The target is the methanogenesis regulatory histidine kinase FilI from Methanothrix harundinacea.

Target sequence: RDRLLSASAAASYSLLVNYDIDQIIIDVLQLLGEAVEADRAYIFENQTVDGEVLMSQRYEWTKGEVEPQINNPVLQSLPYHPDSSTFYEIISRGRPYVGLVKDLPESERAYLAPQGIVSILIVPIFVEDRLWGFIGFDDCHRERFWSNGEISVLQVAAGSIGGAFIR

Starting nanobody, numbered sequentially rather than by an antibody scheme: DVQLVESGGGLVQPGGSLRLSCAASGFTFSRYHMGWFRQAPGKEREFIGMISDSGGSTRYEVSEKGRFTISRDNSKNTLYLQMNSLRPEDTAVYYCAASKYWTDHYEYDYWGQGTLVTVSS

In silico complex, binder last:
């Protein structure tokens, strides 16, 4: 049984046939977030200001009583800090960023741990060979393992999301 | 110099059991998550399971159905794989590997050379 494959297929279909992109993205995040049993699912969009790439959270789904971050102003126009963090280097090359927060470099732990994140998965979203942003999934309660199979399906879903933003 | 050395492989009859060991040296074993993989002749290497650096969490590939148990002893820098109810299709070279990350997605940092397990009557 592959609940994630079914959720990814449904998400891809919705992205192709529906007109209201903002609502469809939120529904997609719920579908995917529930399928992987995450505490949060979200999408960040990049923007370039004066030669610096900044990230801003645009969409979020949260499970039950998990504190939403969608209205957190700290997550708007946030620099990647490439001199002190490898996050941008990893995702700009098309690689998922994944693991337990405790295992990540100190520069990234300082950013992620205050949000209550125990395990994180970030999958980059490319539009026309440019890093448009990323989709992310948090587990705030357990040392959640992210398998290669799950990550591969979510990479396909990220591609479908990128395709929807091309218009 | 980093080494991972598997042992305990050999010939076993169907239904039998084996315990594999993986002795680690040259790195801080307790800071690494450890995994077991196998590769049967003519097949791609497949993930068996993984145990966290402290030993507090384990993950198994669903197809193993509770026949295999991963454990570790950080005081001895040793990883174990207990295999029960062995079948001919379990015949493979078994590898241990070490990773800084709790996932099977990334390339593992260190790999052993493998130990052969043959299940045959």
């Amino acid at each position: 049984r592959d609940r994630l494959l079914s959720a990814s297929a449904a998400a891809s279909y919705s992205l192709l046939v529906n007109y209201d992109i903002d609502q469809i993205i939120i529904d997609v995040l719920q579908l995917l977030g529930e399928a992987v049993e995450a505490d949060r699912a979200y999408i960040f969009e990049n923007q370039t200001v004066d030669g610096e790439v900044l990230m801003s959270q645009r969409y979020e789904w949260t499970k039950g009583e998990v504190e939403p971050q969608i209205n957190n102003p700290v997550l708007q126009s946030l620099p990647y800090h490439p001199d002190s963090s490898t996050f941008y280097e990893i995702i700009s090359r098309g690689r998922p960023y994944v693991g337990l927060v405790k295992d990540l470099p100190e520069s990234e732990r300082a950013y992620l741990a205050p949000q209550g994140i125990v395990s994180i998965l970030i999958v980059p979203i490319f539009v026309e060979d440019r890093l448009w942003g990323f989709i992310g999934f948090d587990d705030c309660h357990r040392e959640r393992f992210w398998s290669n199979g799950e990550i591969s399906v979510l990479q396909v879903a990220a591609g479908s999301i990128g395709g929807a933003f091309i218009r | 110099d980093v080494q991972l050395v598997e042992s305990g492989g050999g010939l076993v009859q169907p239904g039998g059991s084996l315990r594999l060991s993986c002795a680690a040296s040259g790195f801080t074993f307790s800071r690494y998550h450890m995994g077991w993989f196998r590769q049967a002749p003519g097949k791609e290497r497949e993930f068996i399971g993984m145990i966290s650096d402290s030993g507090g969490s384990t993950r198994y590939e669903v197809s193993e159905k509770g026949r295999f148990t991963i454990s570790r002893d950080n005081s001895k820098n040793t990883l174990y794989l207990q295999m029960n109810s062995l079948r001919p299709e379990d015949t493979a070279v078994y590898y241990c590997a070490a990773s800084k990350y709790w996932t099977d997605h990334y390339e593992y940092d260190y790999w052993g050379q493998g130990t052969l397990v043959t299940v045959s009557s």

Nothing here rests on a binding experiment; the structures and the outcomes are all predictions.

The first design carries M50A in CDR2, and predicted binding is much stronger. The binder's methionine lies against target F145, whereas alanine only grazes that ring. Contacts appear elsewhere, though: binder R59 gains a hydrogen bond to the F145 backbone, and binder H105 settles against target N148. A plausible reading is that methionine takes up too much room, and trimming it lets the surrounding residues fit more closely. This becomes the working design.

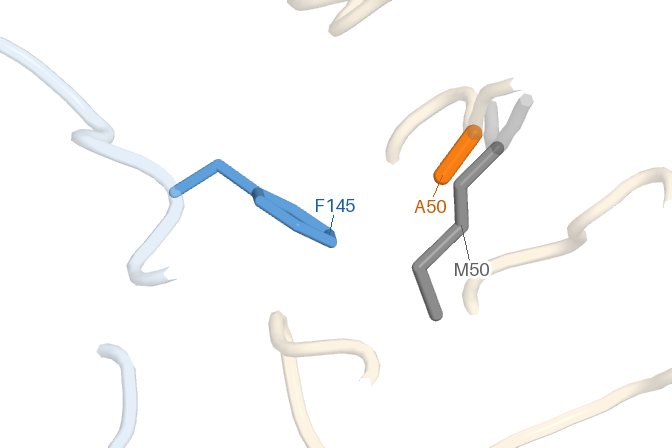
M50A beside target F145, with the old side chain in gray, the new one in orange and the target in blue. Throughout, dashed lines are the polar contacts of just the one model drawn; only those that persist from model to model count as bonds in the text.

With K100D in CDR3, computed binding goes down sharply. The lysine makes only glancing contact with target D103, yet the aspartate variant cannot be placed reliably on the target. So small a contact does not explain the loss by itself. Charge may, since the substitution replaces a positive group with a negative one near a target carboxylate. The working design keeps K100.

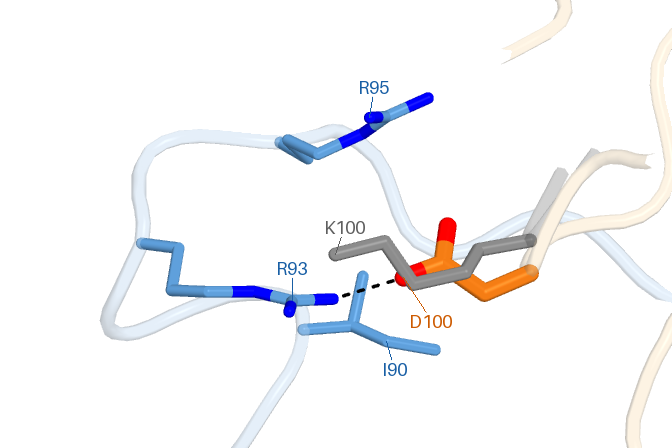
K100D with target I90, R93 and R95, the earlier binder overlaid on the variant's pose.

H33F, in CDR1, comes out far behind in the prediction. The binder's histidine forms a hydrogen bond to target D103, and with phenylalanine no trustworthy complex emerges. Phenylalanine preserves a flat ring but has no nitrogen to donate that bond, which suggests that the polar character of histidine matters here.

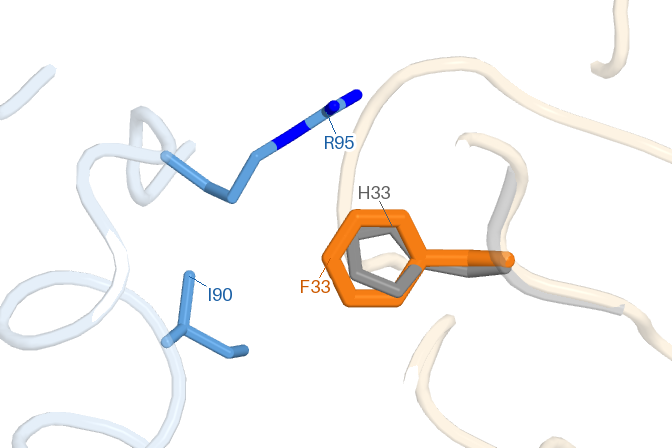
H33F with target I90 and R95, the earlier binder superimposed on the variant.

The substitution D104W in CDR3 greatly reduces predicted binding. In the working design, this aspartate rests against target F145 and hydrogen-bonds to the backbone of target N148. The tryptophan variant has no well-defined binding mode. A short carboxylate is a good partner for a backbone NH, while an indole cannot accept the same bond and needs much more space. Either difference could be responsible, and D104 stays.

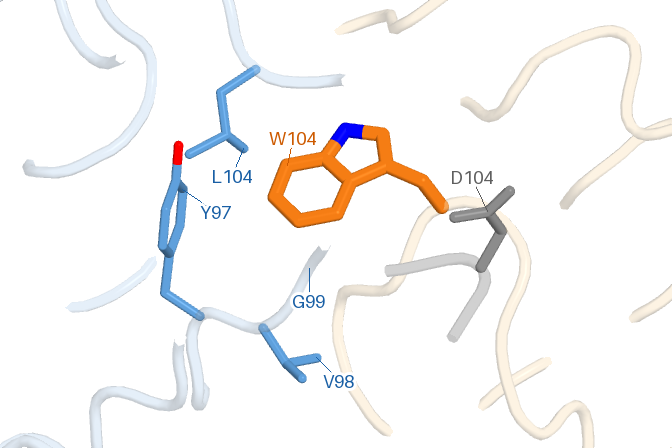
D104W with target Y97, V98, G99 and L104, the earlier binder aligned to the variant's pose.

Predicted binding is also much weaker with Y106W in CDR3. The binder's tyrosine contacts target R95 and V98 and makes hydrogen bonds to the backbone of target P96 and V98. With tryptophan, the prediction settles on no convincing arrangement. The larger, differently shaped ring probably cannot sit against this stretch of the target while preserving those bonds.

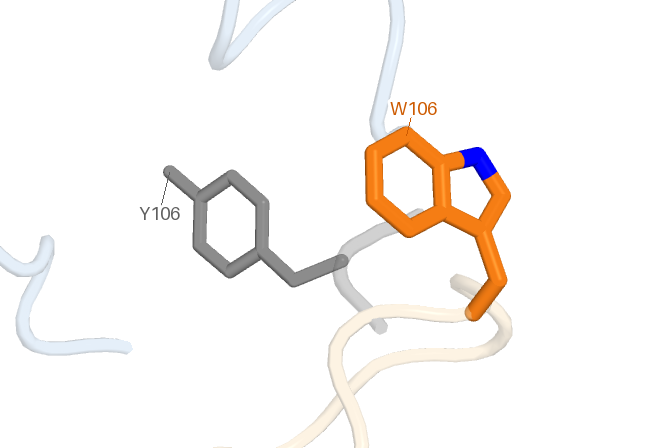
Y106W, with the earlier binder overlaid on the variant's pose.

Back in CDR1, H33I sends computed binding far down. Isoleucine cannot replace the histidine's hydrogen bond to target D103, and the binder's placement becomes uncertain. An aromatic and a branched aliphatic replacement now give the same result, supporting the inference that this acidic spot needs a polar partner. The working design retains H33 and still differs from the start only by M50A.

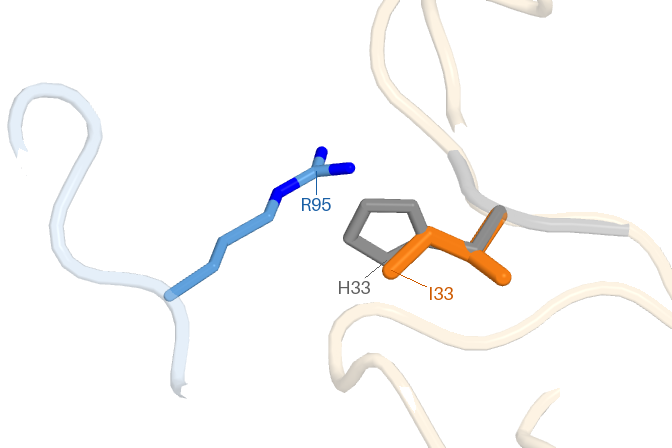
H33I with target R95, the earlier binder superimposed on the variant.

R59Y in CDR2 improves predicted binding. The arginine lies against target F145 and hydrogen-bonds to its backbone, but it also brings a positive charge close to target R144. Tyrosine keeps the contact with F145 and adds one with target S147. The backbone bond goes, as does the packing of binder H105 against target N148. Relief of charge repulsion, together with a broad ring to cover the surface, seems to outweigh these losses. The working design now carries M50A and R59Y.

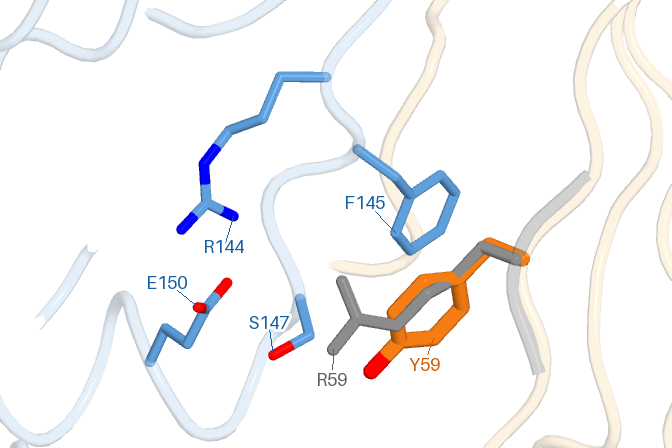
R59Y among target R144, F145, S147 and E150.

On that background, H105W in CDR3 makes predicted binding much weaker. The histidine sits against target P96 and I151 and forms a hydrogen bond to target N148. Tryptophan might seem a good match for the two nonpolar residues, but it yields no dependable model of the complex. Its fused rings may simply be too large for the space, and the substitution is dropped.

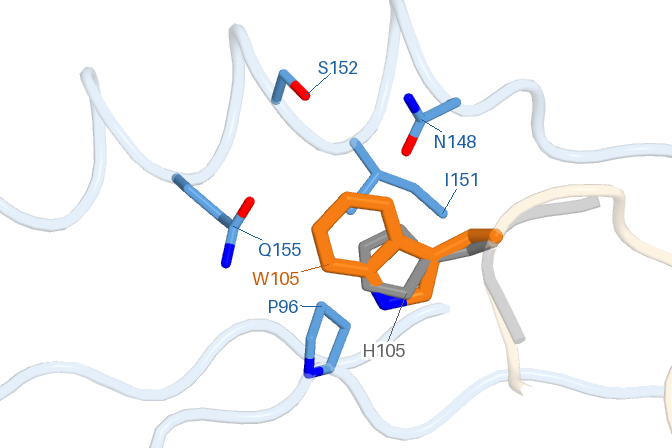
H105W with target P96, N148, I151, S152 and Q155.

The Y106G design comes out behind in the prediction. Glycine keeps no consistent contact with the target, so the tyrosine's packing against target V98 and its hydrogen bonds to the P96 and V98 backbone are gone. Glycine may also make the loop more flexible. Since both removing and enlarging this side chain cost predicted binding, tyrosine appears to be a specific fit, and it stays.

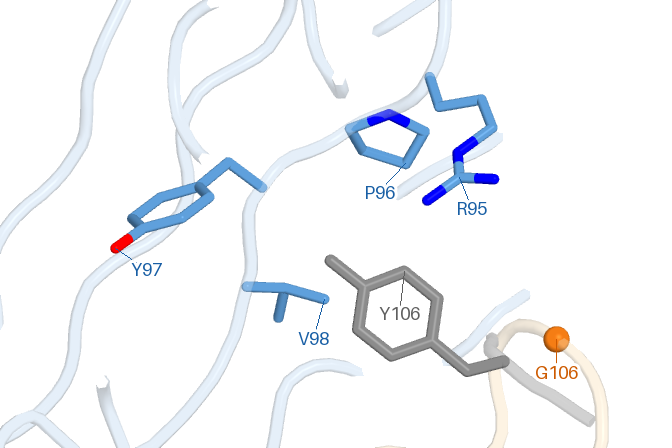
Y106G alongside target R95, P96, Y97 and V98.

With H105Y, computed binding goes up slightly. Tyrosine preserves the contacts with target P96 and I151, and it leans against target N148 where histidine makes a hydrogen bond. The small gain may reflect extra packing that just repays the lost bond. Taken with H105W, it suggests room for a somewhat larger single ring, but not for an indole. H105Y joins M50A and R59Y in the working design.

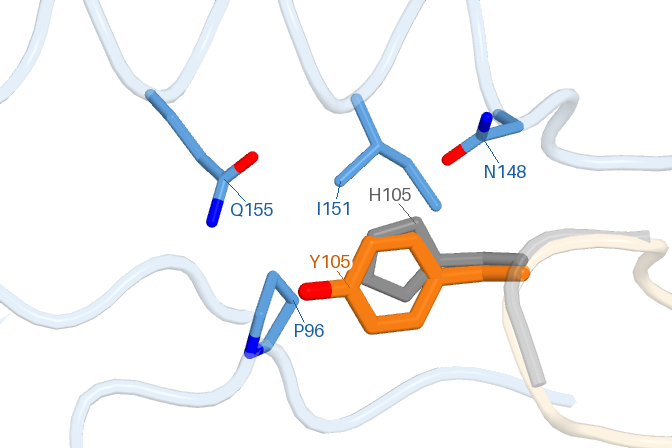
H105Y with target P96, N148, I151 and Q155.

S57N in CDR2 leaves predicted binding essentially unchanged. Serine and asparagine each form a hydrogen bond to target E143, so either small polar side chain seems able to do the job. Binder A50, which by now rests against target F145 in the working design, loses that contact in this variant, with no clear net effect. S57 is kept.

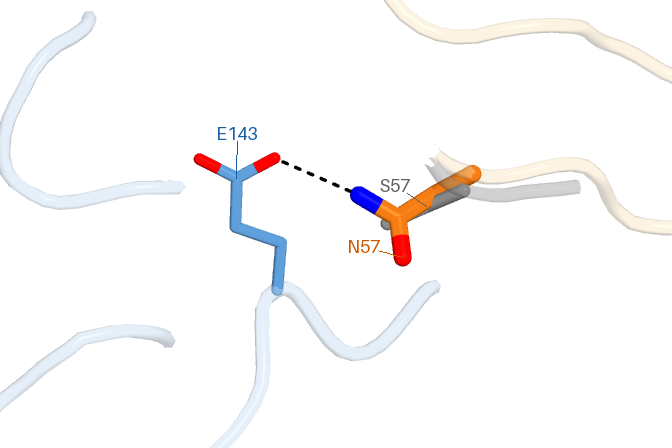
S57N next to target E143.

Predicted binding is greatly reduced by W102L in CDR3. The tryptophan spans target L100, E143 and F145 and hydrogen-bonds to the E143 backbone. The leucine variant docks differently, with the new residue touching target V98, G99 and L104 and forming a main-chain hydrogen bond with the V98 backbone. Those contacts belong to another binding arrangement and evidently do not compensate. Tryptophan probably anchors the original one through its wide face and ring NH, neither of which leucine offers.

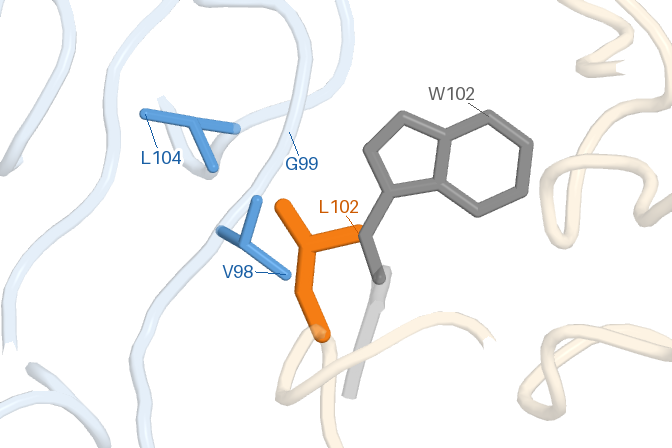
W102L with target V98, G99 and L104, the earlier binder aligned to the variant's pose.

A50W in CDR2 falls far behind the working design in the prediction. Both alanine and tryptophan contact target F145, so the contacts alone do not account for the difference. Crowding is a reasonable inference, because alanine also does much better than methionine at this position. A50 remains.

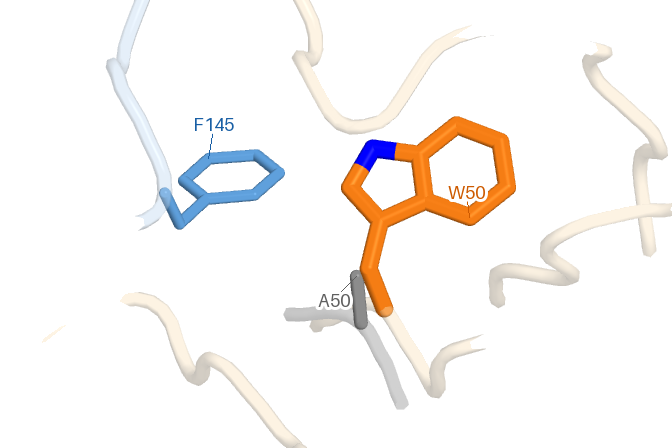
A50W beside target F145.

With Y101D in CDR3, computed binding drops steeply. The tyrosine only brushes target V98, D103 and L104, but the aspartate variant finds no reliable placement. As with K100D, a new negative charge near target D103 may be unfavorable. The ring could also help shape CDR3, and this design cannot separate the two explanations. Y101 is retained.

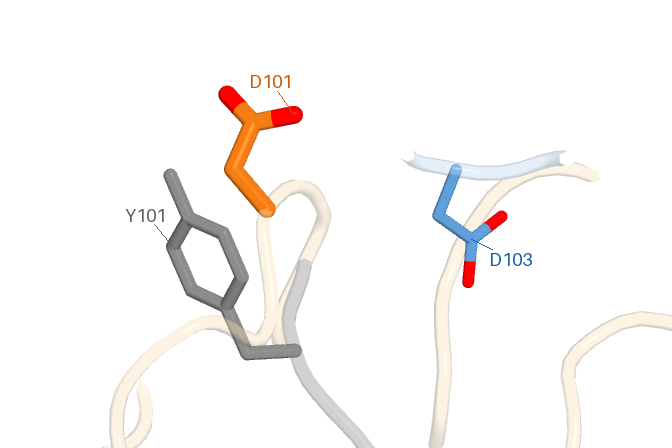
Y101D with target D103, the earlier binder overlaid on the variant's pose.

The best design of the series combines M50A, R59Y and H105Y. Its predicted binding is much stronger than that of the starting nanobody, and its interface is modelled with confidence.

Final sequence: DVQLVESGGGLVQPGGSLRLSCAASGFTFSRYHMGWFRQAPGKEREFIGAISDSGGSTYYEVSEKGRFTISRDNSKNTLYLQMNSLRPEDTAVYYCAASKYWTDYYEYDYWGQGTLVTVSS

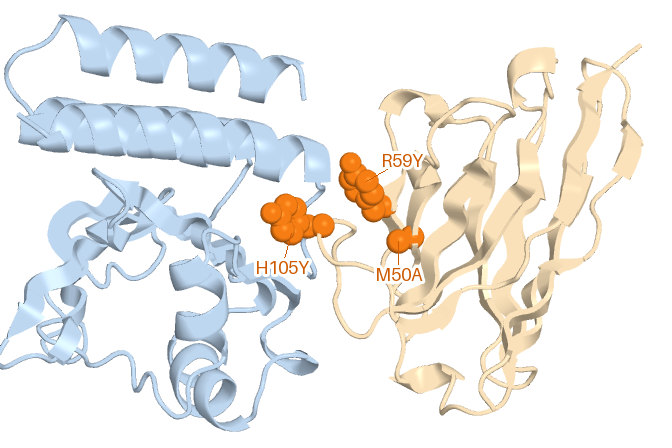
The whole final complex, with the target in pale blue, the binder in pale orange and the side chains that differ from the start as orange spheres.

The predictions favor a binder that surrounds target F145 without crowding it. That means a small side chain at binder position 50, with F47, Y59 and W102 supplying aromatic surface. At position 59, near target R144, neutral tyrosine is preferred to arginine. Along target P96, V98 and I151, the favored CDR3 has tyrosines at 105 and 106, with histidine nearly as good at 105.

The modelled interface also features hydrogen bonds to the target backbone from binder W102, T103, D104 and Y106. Binder position 33 favors histidine as a partner for target D103, while position 57 accepts serine or asparagine opposite target E143. Binder D53 forms a salt bridge with target K102, although its contribution, like those of F47 and T103, is untested.

The predictions argue against tryptophan at binder positions 50, 104, 105 and 106, nonpolar replacements at 33, aspartate at 100 or 101, and giving up the aromatic side chains at 102 and 106.